The target was a DUF6916 domain-containing protein from an unclassified Leifsonia, possibly a single domain of it.

Target sequence: MSLTAYERWSAANGADLEAVDGAGTRYRIHLASISDQQTDGAWTTFSVEFRAGTDFPAEQNSYDIVGAGIAEPVFVVPLARDAEGLRLEAVFTQDKEQA

Starting minibinder: MSEKRRRREKREVREEIEDIFEDGLKELEELAKRSGNNKKFRRQVRHAKKFLRNEFEEILSEVDEEDSEEALKFLKFRLKGKFRSILNVLRRRQ

Co-folded model of the target and the binder:
């Protein structure tokens, strides 16, 4: 009945989301892509890439990410900067036996 | 004129990335030791090491392609972030 993390983030792919830091500051981010799921033994891992504006902090941090069926804390890492702002990454690992 | 300085900077970043990787492997090994004879957990640590080594090699190969201090900083953040994510999961499982 409950969705896996991969299913939840896949369903949110392409959506605009809100990232909220520990001080309550809200940033609009866009879920630009989700990787294929890699399975090795009892583990699965996947990553997502977000796009954020120029005002998004260029530091790794944890954010509460909310929207499009997502509501969870996520550790976010800057990957690159371009003319539109920052590209960000989050990596998820899941125990396959959680099902 | 600054070519020599840039090569030195890239060499230093490469060394820092290698240090981050080695420190992370030590943390993973310490977790495996503390698990005793937990065969499943030790297998999970082994899988994590393989994944992180692949990420390390990819990040290291990108150092020569980056031309800015910020981009080189982001390469270090990528590796640190991946280790943090994996270690957090493993620590919750013991």
């Amino acid at each position: 009945m409950s969705l896996t993390a991969y299913e939840r983030w896949s369903a949110a792919n392409g959506a605009d989301l809100e990232a909220v830091d520990g001080a309550g500051t809200r940033y609009r981010i866009h879920l630009a892509s989700i990787s294929d799921q890699q399975t090795d033994g009892a583990w699965t891992t996947f990553s997502v890439e977000f796009r954020a504006g120029t005002d998004f902090p260029a530091e790794q941090n944890s954010y509460d990410i909310v929207g499009a069926g997502i509501a969870e804390p996520v550790f976010v890492v800057p990957l690159a900067r371009d003319a539109e702002g920052l590209r960000l990454e989050a990596v998820f690992t899941q125990d396959k036996e959680q099902a | 004129m600054s070519e020599k300085r840039r090569r030195r900077e890239k060499r230093e970043v490469r060394e820092e990335i290698e240090d981050i990787f080695e420190d992370g492997l030590k943390e993973l090994e310490e977790l495996a030791k503390r698990s005793g004879n937990n065969k499943k957990f030790r297998r999970q640590v082994r899988h994590a090491k393989k994944f992180l080594r692949n990420e390390f090699e990819e990040i290291l190969s990108e150092v020569d392609e980056e031309d800015s201090e910020e981009a080189l900083k982001f390469l270090k953040f990528r590796l640190k972030g991946k280790f943090r994510s994996i270690l957090n999961v493993l620590r919750r499982r013991q």

The structures and binding effects described here are plausible, but all were computed and none was measured.

The first variant changed the binder's Gln44 to Ile and Phe51 to Ile, both in helix 2, and predicted affinity stayed about level. Neither it nor the starting design could be placed on the target with confidence, so there were no contacts to compare. The starting design remained the parent sequence, the best so far and the base for further edits.

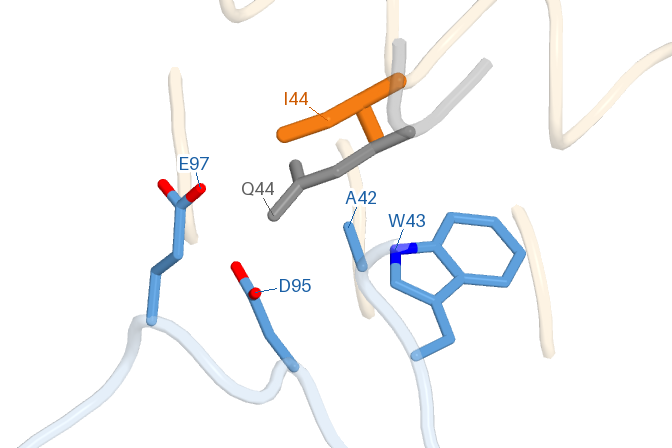
Gln44 to Ile near the target's Ala42, Trp43 and Asp95, with the old side chain in gray, the new one in orange and target residues in blue. Only one of the repeated predictions is pictured each time, with dashes for its possible hydrogen bonds; a bond that most other predictions lack is treated as absent in the text.

With Gly81 to Tyr and Val89 to Ile in the binder's helix 3, predicted affinity fell. Both edits added bulk, but there was still no reliable pose to show why they fared poorly. Neither was kept.

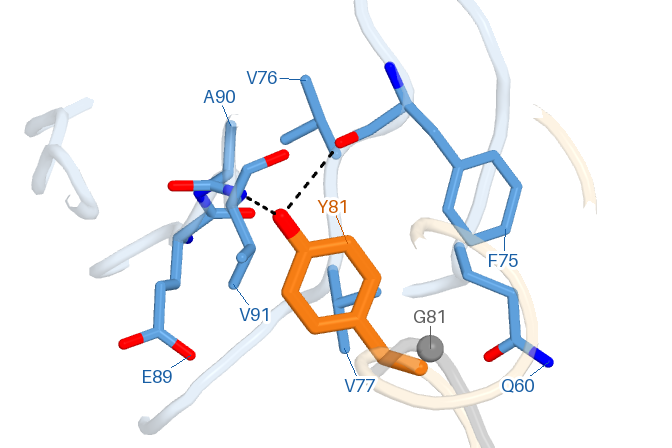
Gly81 to Tyr, with the target's Phe75, Val77 and Val91.

Gly81 to Ala, paired with Arg93 to Lys in the same helix, raised predicted affinity. A credible pose now emerged, in which the binder's Ala81 rested against the target's Phe75 and Val77, and Lys93 formed a salt bridge with the target's Asp95. Alanine stabilizes a helix better than glycine, and its methyl group may have suited this hydrophobic patch, though the two edits could not be credited separately. This variant became the parent sequence.

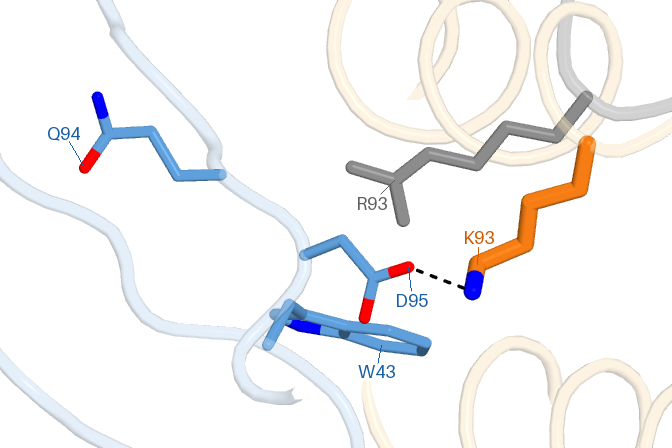
Arg93 to Lys, with the target's Trp43, Gln94 and Asp95.

Next came Glu70 to Trp and Ser85 to Thr in helix 3, and predicted affinity fell sharply. In the parent sequence, Glu70 had made a salt bridge with the target's Arg81, and Ser85 a hydrogen bond with the target's Thr93. The variant no longer settled into a dependable pose. Losing the charge pair or putting a branched side chain in the helix could each have contributed. Both edits were dropped.

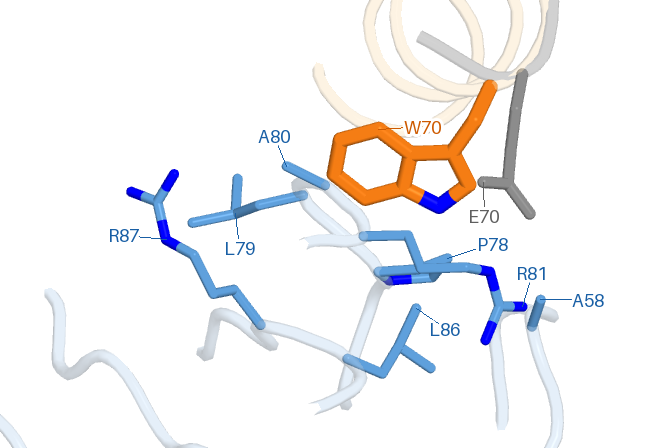
Glu70 to Trp, laid onto the earlier design's pose, near the target's Leu79, Arg81 and Leu86.

Changing Gln44 to Leu and His47 to Asp in helix 2 brought a large rise in predicted affinity. Gln44 had leaned on the target's Ala42, whereas Leu44 packed against the target's Trp43 and Asp95 and made a backbone hydrogen bond to Trp43. His47 had only grazed the target, but Asp47 sat against Ala42 and hydrogen-bonded to its backbone.

The binder's Val89 lost touch with the target's Thr93, yet the pair seemed to anchor helix 2 better, with a nonpolar side chain on the aromatic ring and a short hydrogen-bond acceptor at the loop. Both edits entered the parent sequence.

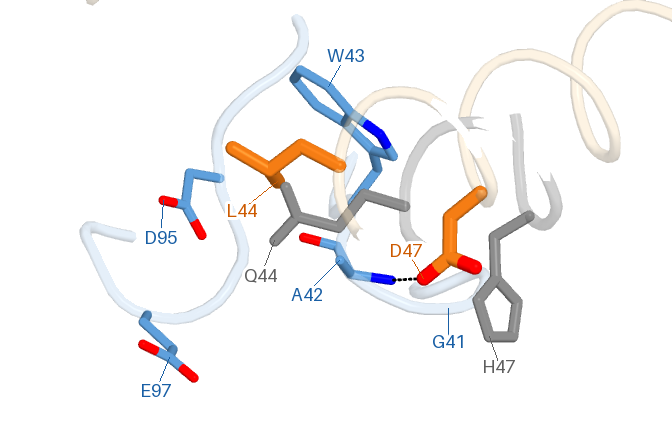
Gln44 to Leu and His47 to Asp, with the target's Gly41, Ala42, Trp43 and Asp95.

Leu44 to Trp, made alone, lowered predicted affinity steeply. Trp44 touched the target's Ala42 and Trp43, but the backbone hydrogen bond and the contact with Asp95 were gone. The binder's Asp47 also lost its hold on Ala42, while Val89 regained the target's Thr93. The large ring probably pushed helix 2 out of its close fit. Leucine stayed.

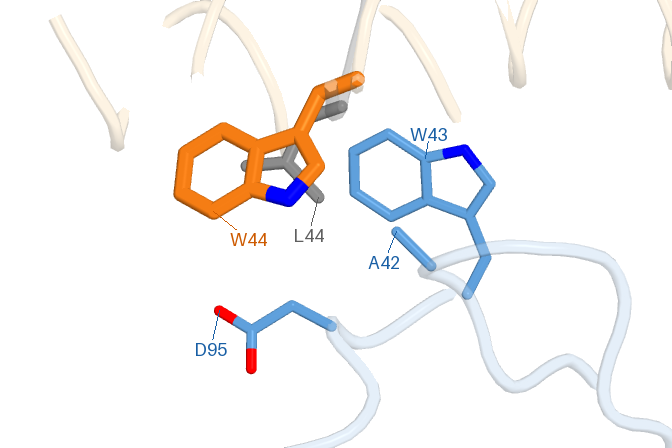
Leu44 to Trp, with the target's Ala42, Trp43 and Asp95.

Predicted affinity hardly moved with Arg78 to Ala and Lys80 to Gln in helix 3. Arg78 had lain against the target's Leu79, while alanine made no lasting contact, and Gln80 only brushed the Gln60 that lysine had packed against. The binder's Arg84 also lost its hydrogen bond to the target's Ser62. These contacts apparently contributed little, and the parent sequence stood.

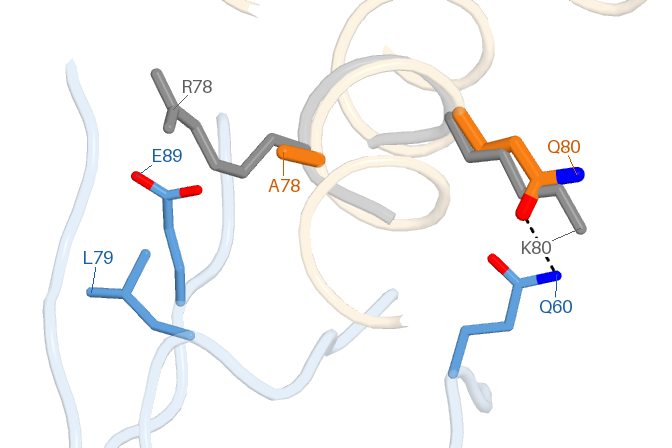
Arg78 to Ala and Lys80 to Gln, with the target's Gln60, Leu79 and Glu89.

A variant carrying Glu70 to Met and Val89 to Thr showed a fall in predicted affinity. Met70 still touched the target's Arg81 but could not form a salt bridge. Thr89 kept valine's contact with the target's Trp43 and added hydrogen bonds to Thr93. Elsewhere, the binder's Lys80 and Ser85 gained hydrogen bonds, Arg84 lost one, and Ala81 parted from the target's Phe75.

The new bonds may not have made up for the lost charge pair, or for a more polar neighbor beside Trp43. The variant was set aside.

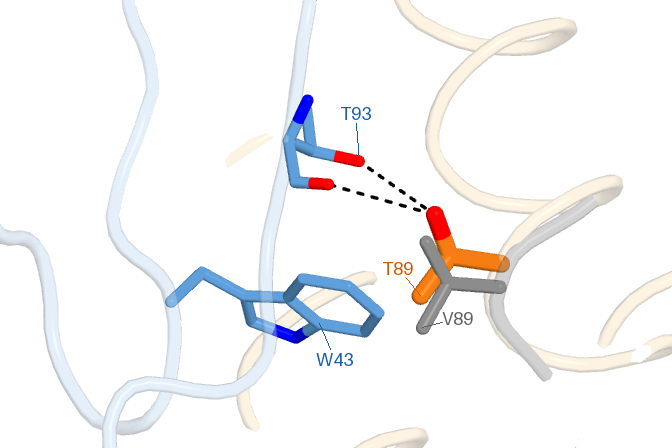
Val89 to Thr, with the target's Trp43 and Thr93.

Phe51 to Lys in helix 2 and Phe74 to Trp in helix 3 together sent predicted affinity far down. Lys51 kept the contact with the target's Asp40, reached Trp43 and hydrogen-bonded to Thr45. Trp74 touched the same target residues as phenylalanine had: Ala58, Pro78, Leu79, Ala80 and Leu86. The binder's Arg84 lost the target's Ser62, and Ile86 lost Thr93.

These shifts did not readily explain so large a drop. Partly burying a lysine or crowding the hydrophobic patch might have been costly. Both phenylalanines were retained.

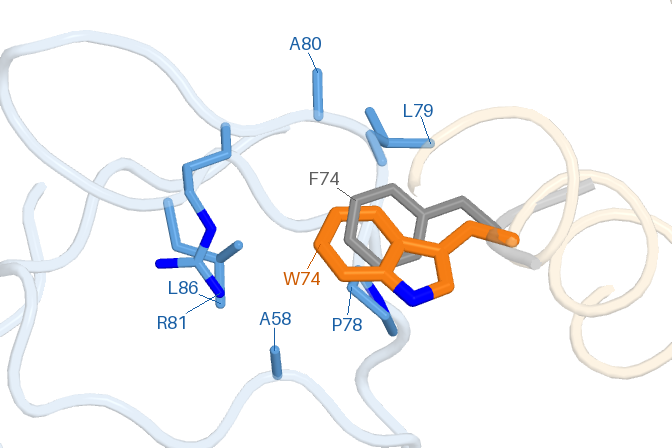
Phe74 to Trp, with the target's Ala58, Pro78, Leu79, Ala80 and Leu86.

The single edit Arg78 to Tyr produced a large fall in predicted affinity. Arginine had rested on the target's Leu79, but with tyrosine the binder could not be placed reliably. Since alanine had been tolerated here, the trouble was probably the rigid ring rather than the missing arginine. The edit was discarded.

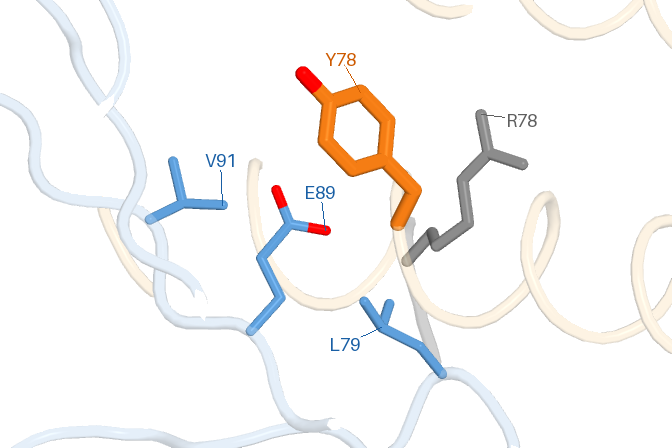
Arg78 to Tyr, with the target's Leu79, Glu89 and Val91.

When Phe74 to Tyr was combined with Lys93 to Arg, predicted affinity fell. Arg93 preserved the salt bridge to the target's Asp95, but Tyr74 no longer reached the target's Ala58 or Leu86. The binder's Glu70 stopped packing against Arg81, and Ala81 traded the target's Phe75 for Val91. An added hydroxyl may have sat poorly in the nonpolar patch, although the arginine could have shared the blame. Neither edit went forward.

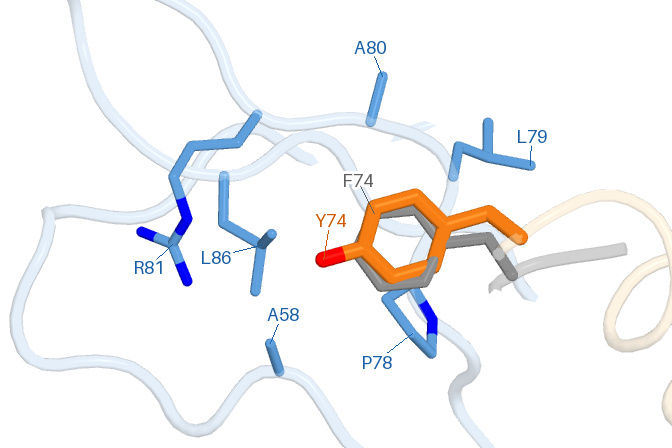
Phe74 to Tyr, with the target's Ala58, Pro78, Leu79 and Leu86.

Shortening Ile86 to Val in helix 3 reduced predicted affinity. Isoleucine had spanned the target's Trp43 and Thr93, while valine reached only Trp43, and the binder's neighboring Ser85 lost contact with the target's Val91. One carbon fewer seemed enough to loosen the packing, so isoleucine stayed.

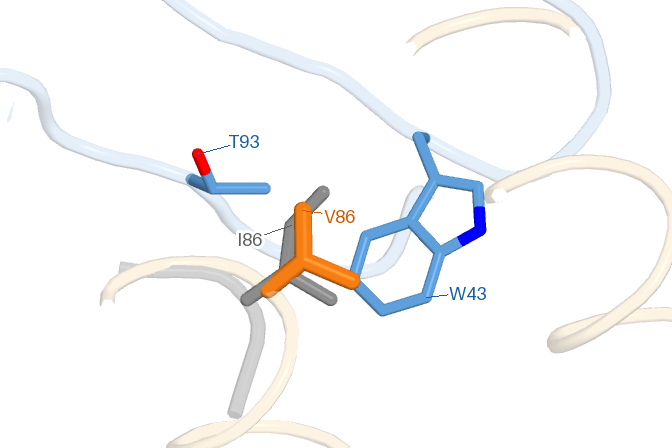
Ile86 to Val, with the target's Trp43 and Thr93.

Lys82 to Arg, also in helix 3, lifted predicted affinity. Lysine had scarcely reached the target's Val91, whereas arginine packed against it and formed a salt bridge with the target's Glu89. The binder's Ser85 exchanged its Val91 contact for a hydrogen bond to the backbone of Thr93. Arginine's longer reach and broad charged tip likely let it serve both the nonpolar and the acidic neighbor. This variant became the parent sequence.

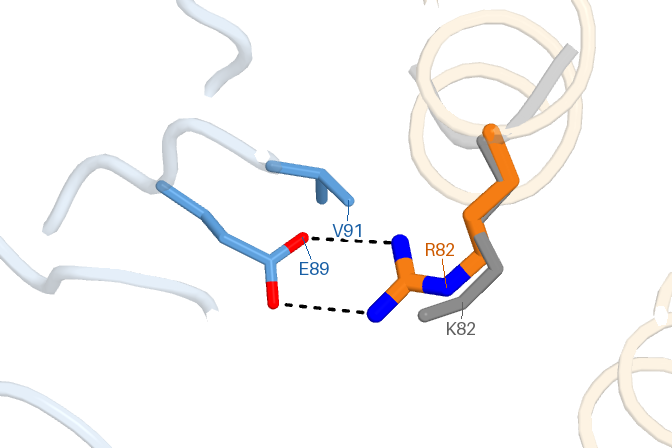
Lys82 to Arg, with the target's Glu89 and Val91.

Phe77 to Tyr with Lys80 to Gln left predicted affinity essentially unchanged. Tyr77 kept phenylalanine's contacts with the target's Gln60, Val77 and Pro78 and added a hydrogen bond to Glu59. Gln80 hydrogen-bonded to Gln60, which lysine had only skimmed. Such bonds may gain little when they merely replace bonds to water. The edits were not adopted.

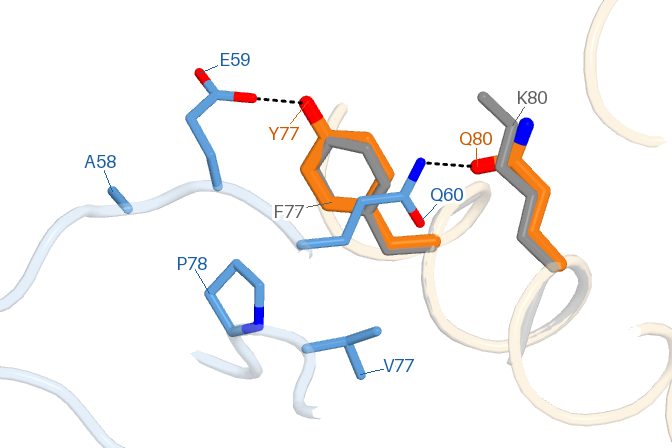
Phe77 to Tyr and Lys80 to Gln, with the target's Glu59, Gln60, Val77 and Pro78.

For Ser68 to Asn, in a binder loop, together with Phe77 to Tyr, predicted affinity again held steady. Neither residue at position 68 engaged the target consistently. Tyr77 packed as phenylalanine had, this time without the bond to the target's Glu59. The binder's Ser85 picked up the target's Val91, and Lys93 hydrogen-bonded to Gln98, to no evident benefit. The parent sequence was kept.

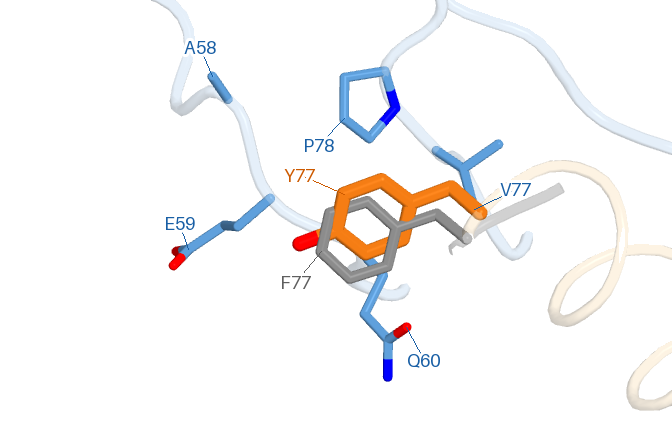
Phe77 to Tyr, with the target's Gln60, Val77 and Pro78.

Lys80 to Gln and Arg84 to Lys made no appreciable difference to predicted affinity. Gln80 again hydrogen-bonded to the target's Gln60. Lys84 stayed against the target's Phe75 but lacked arginine's bond to Ser62, while the binder's Ser85 gained contacts with Thr93. These polar interactions appeared interchangeable, and neither edit was carried forward.

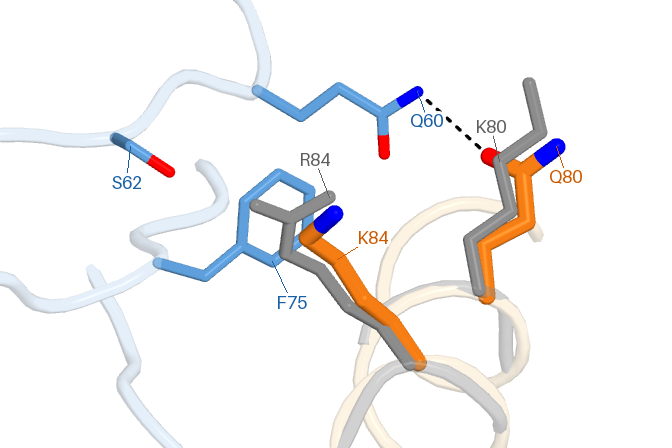
Lys80 to Gln and Arg84 to Lys, with the target's Gln60, Ser62 and Phe75.

The best design overall carried Gln44 to Leu, His47 to Asp, Gly81 to Ala, Lys82 to Arg and Arg93 to Lys. Its predicted affinity was far above that of the start, and its interface was modelled with confidence.

Final sequence: MSEKRRRREKREVREEIEDIFEDGLKELEELAKRSGNNKKFRRLVRDAKKFLRNEFEEILSEVDEEDSEEALKFLKFRLKARFRSILNVLRRKQ

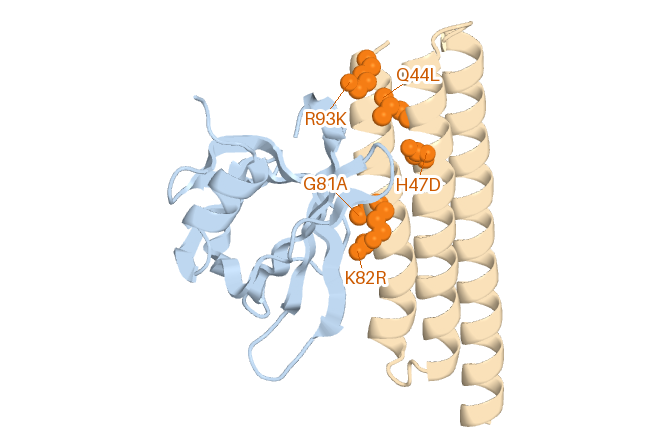
The final complex, with the target in pale blue, the binder in pale orange and side chains that differ from the start as orange spheres.

For this target, the predictions favored two binder helices with closely fitted nonpolar side chains. The binder's Leu44, Ala48, Ile86, Val89 and Leu90 surrounded the target's Trp43, with Asp47 holding the adjacent loop backbone and Phe51 lying on the target's Asp40 and Thr45. Along helix 3, the favored pattern was phenylalanine at 74 against the target's Pro78, Leu79 and Leu86, phenylalanine or tyrosine at 77, and a small alanine at 81 over the target's Phe75 and Val77.

Complementary charges completed the interface. The binder's Glu70, Arg82, Lys93 and Lys40 paired with the target's Arg81, Glu89, Asp95 and Glu97, respectively, and the binder's Ser85 hydrogen-bonded to Thr93. Binder positions 68, 80 and 84 tolerated the polar swaps tried.

The predictions most clearly disfavored tryptophan at binder position 44, tyrosine at 78 and valine at 86. Variants that replaced Glu70 or Phe74 also fared worse, though always alongside another edit. Extra hydrogen bonds alone did not reliably help, and the computed gains came with side chains that matched the size and charge of their surroundings.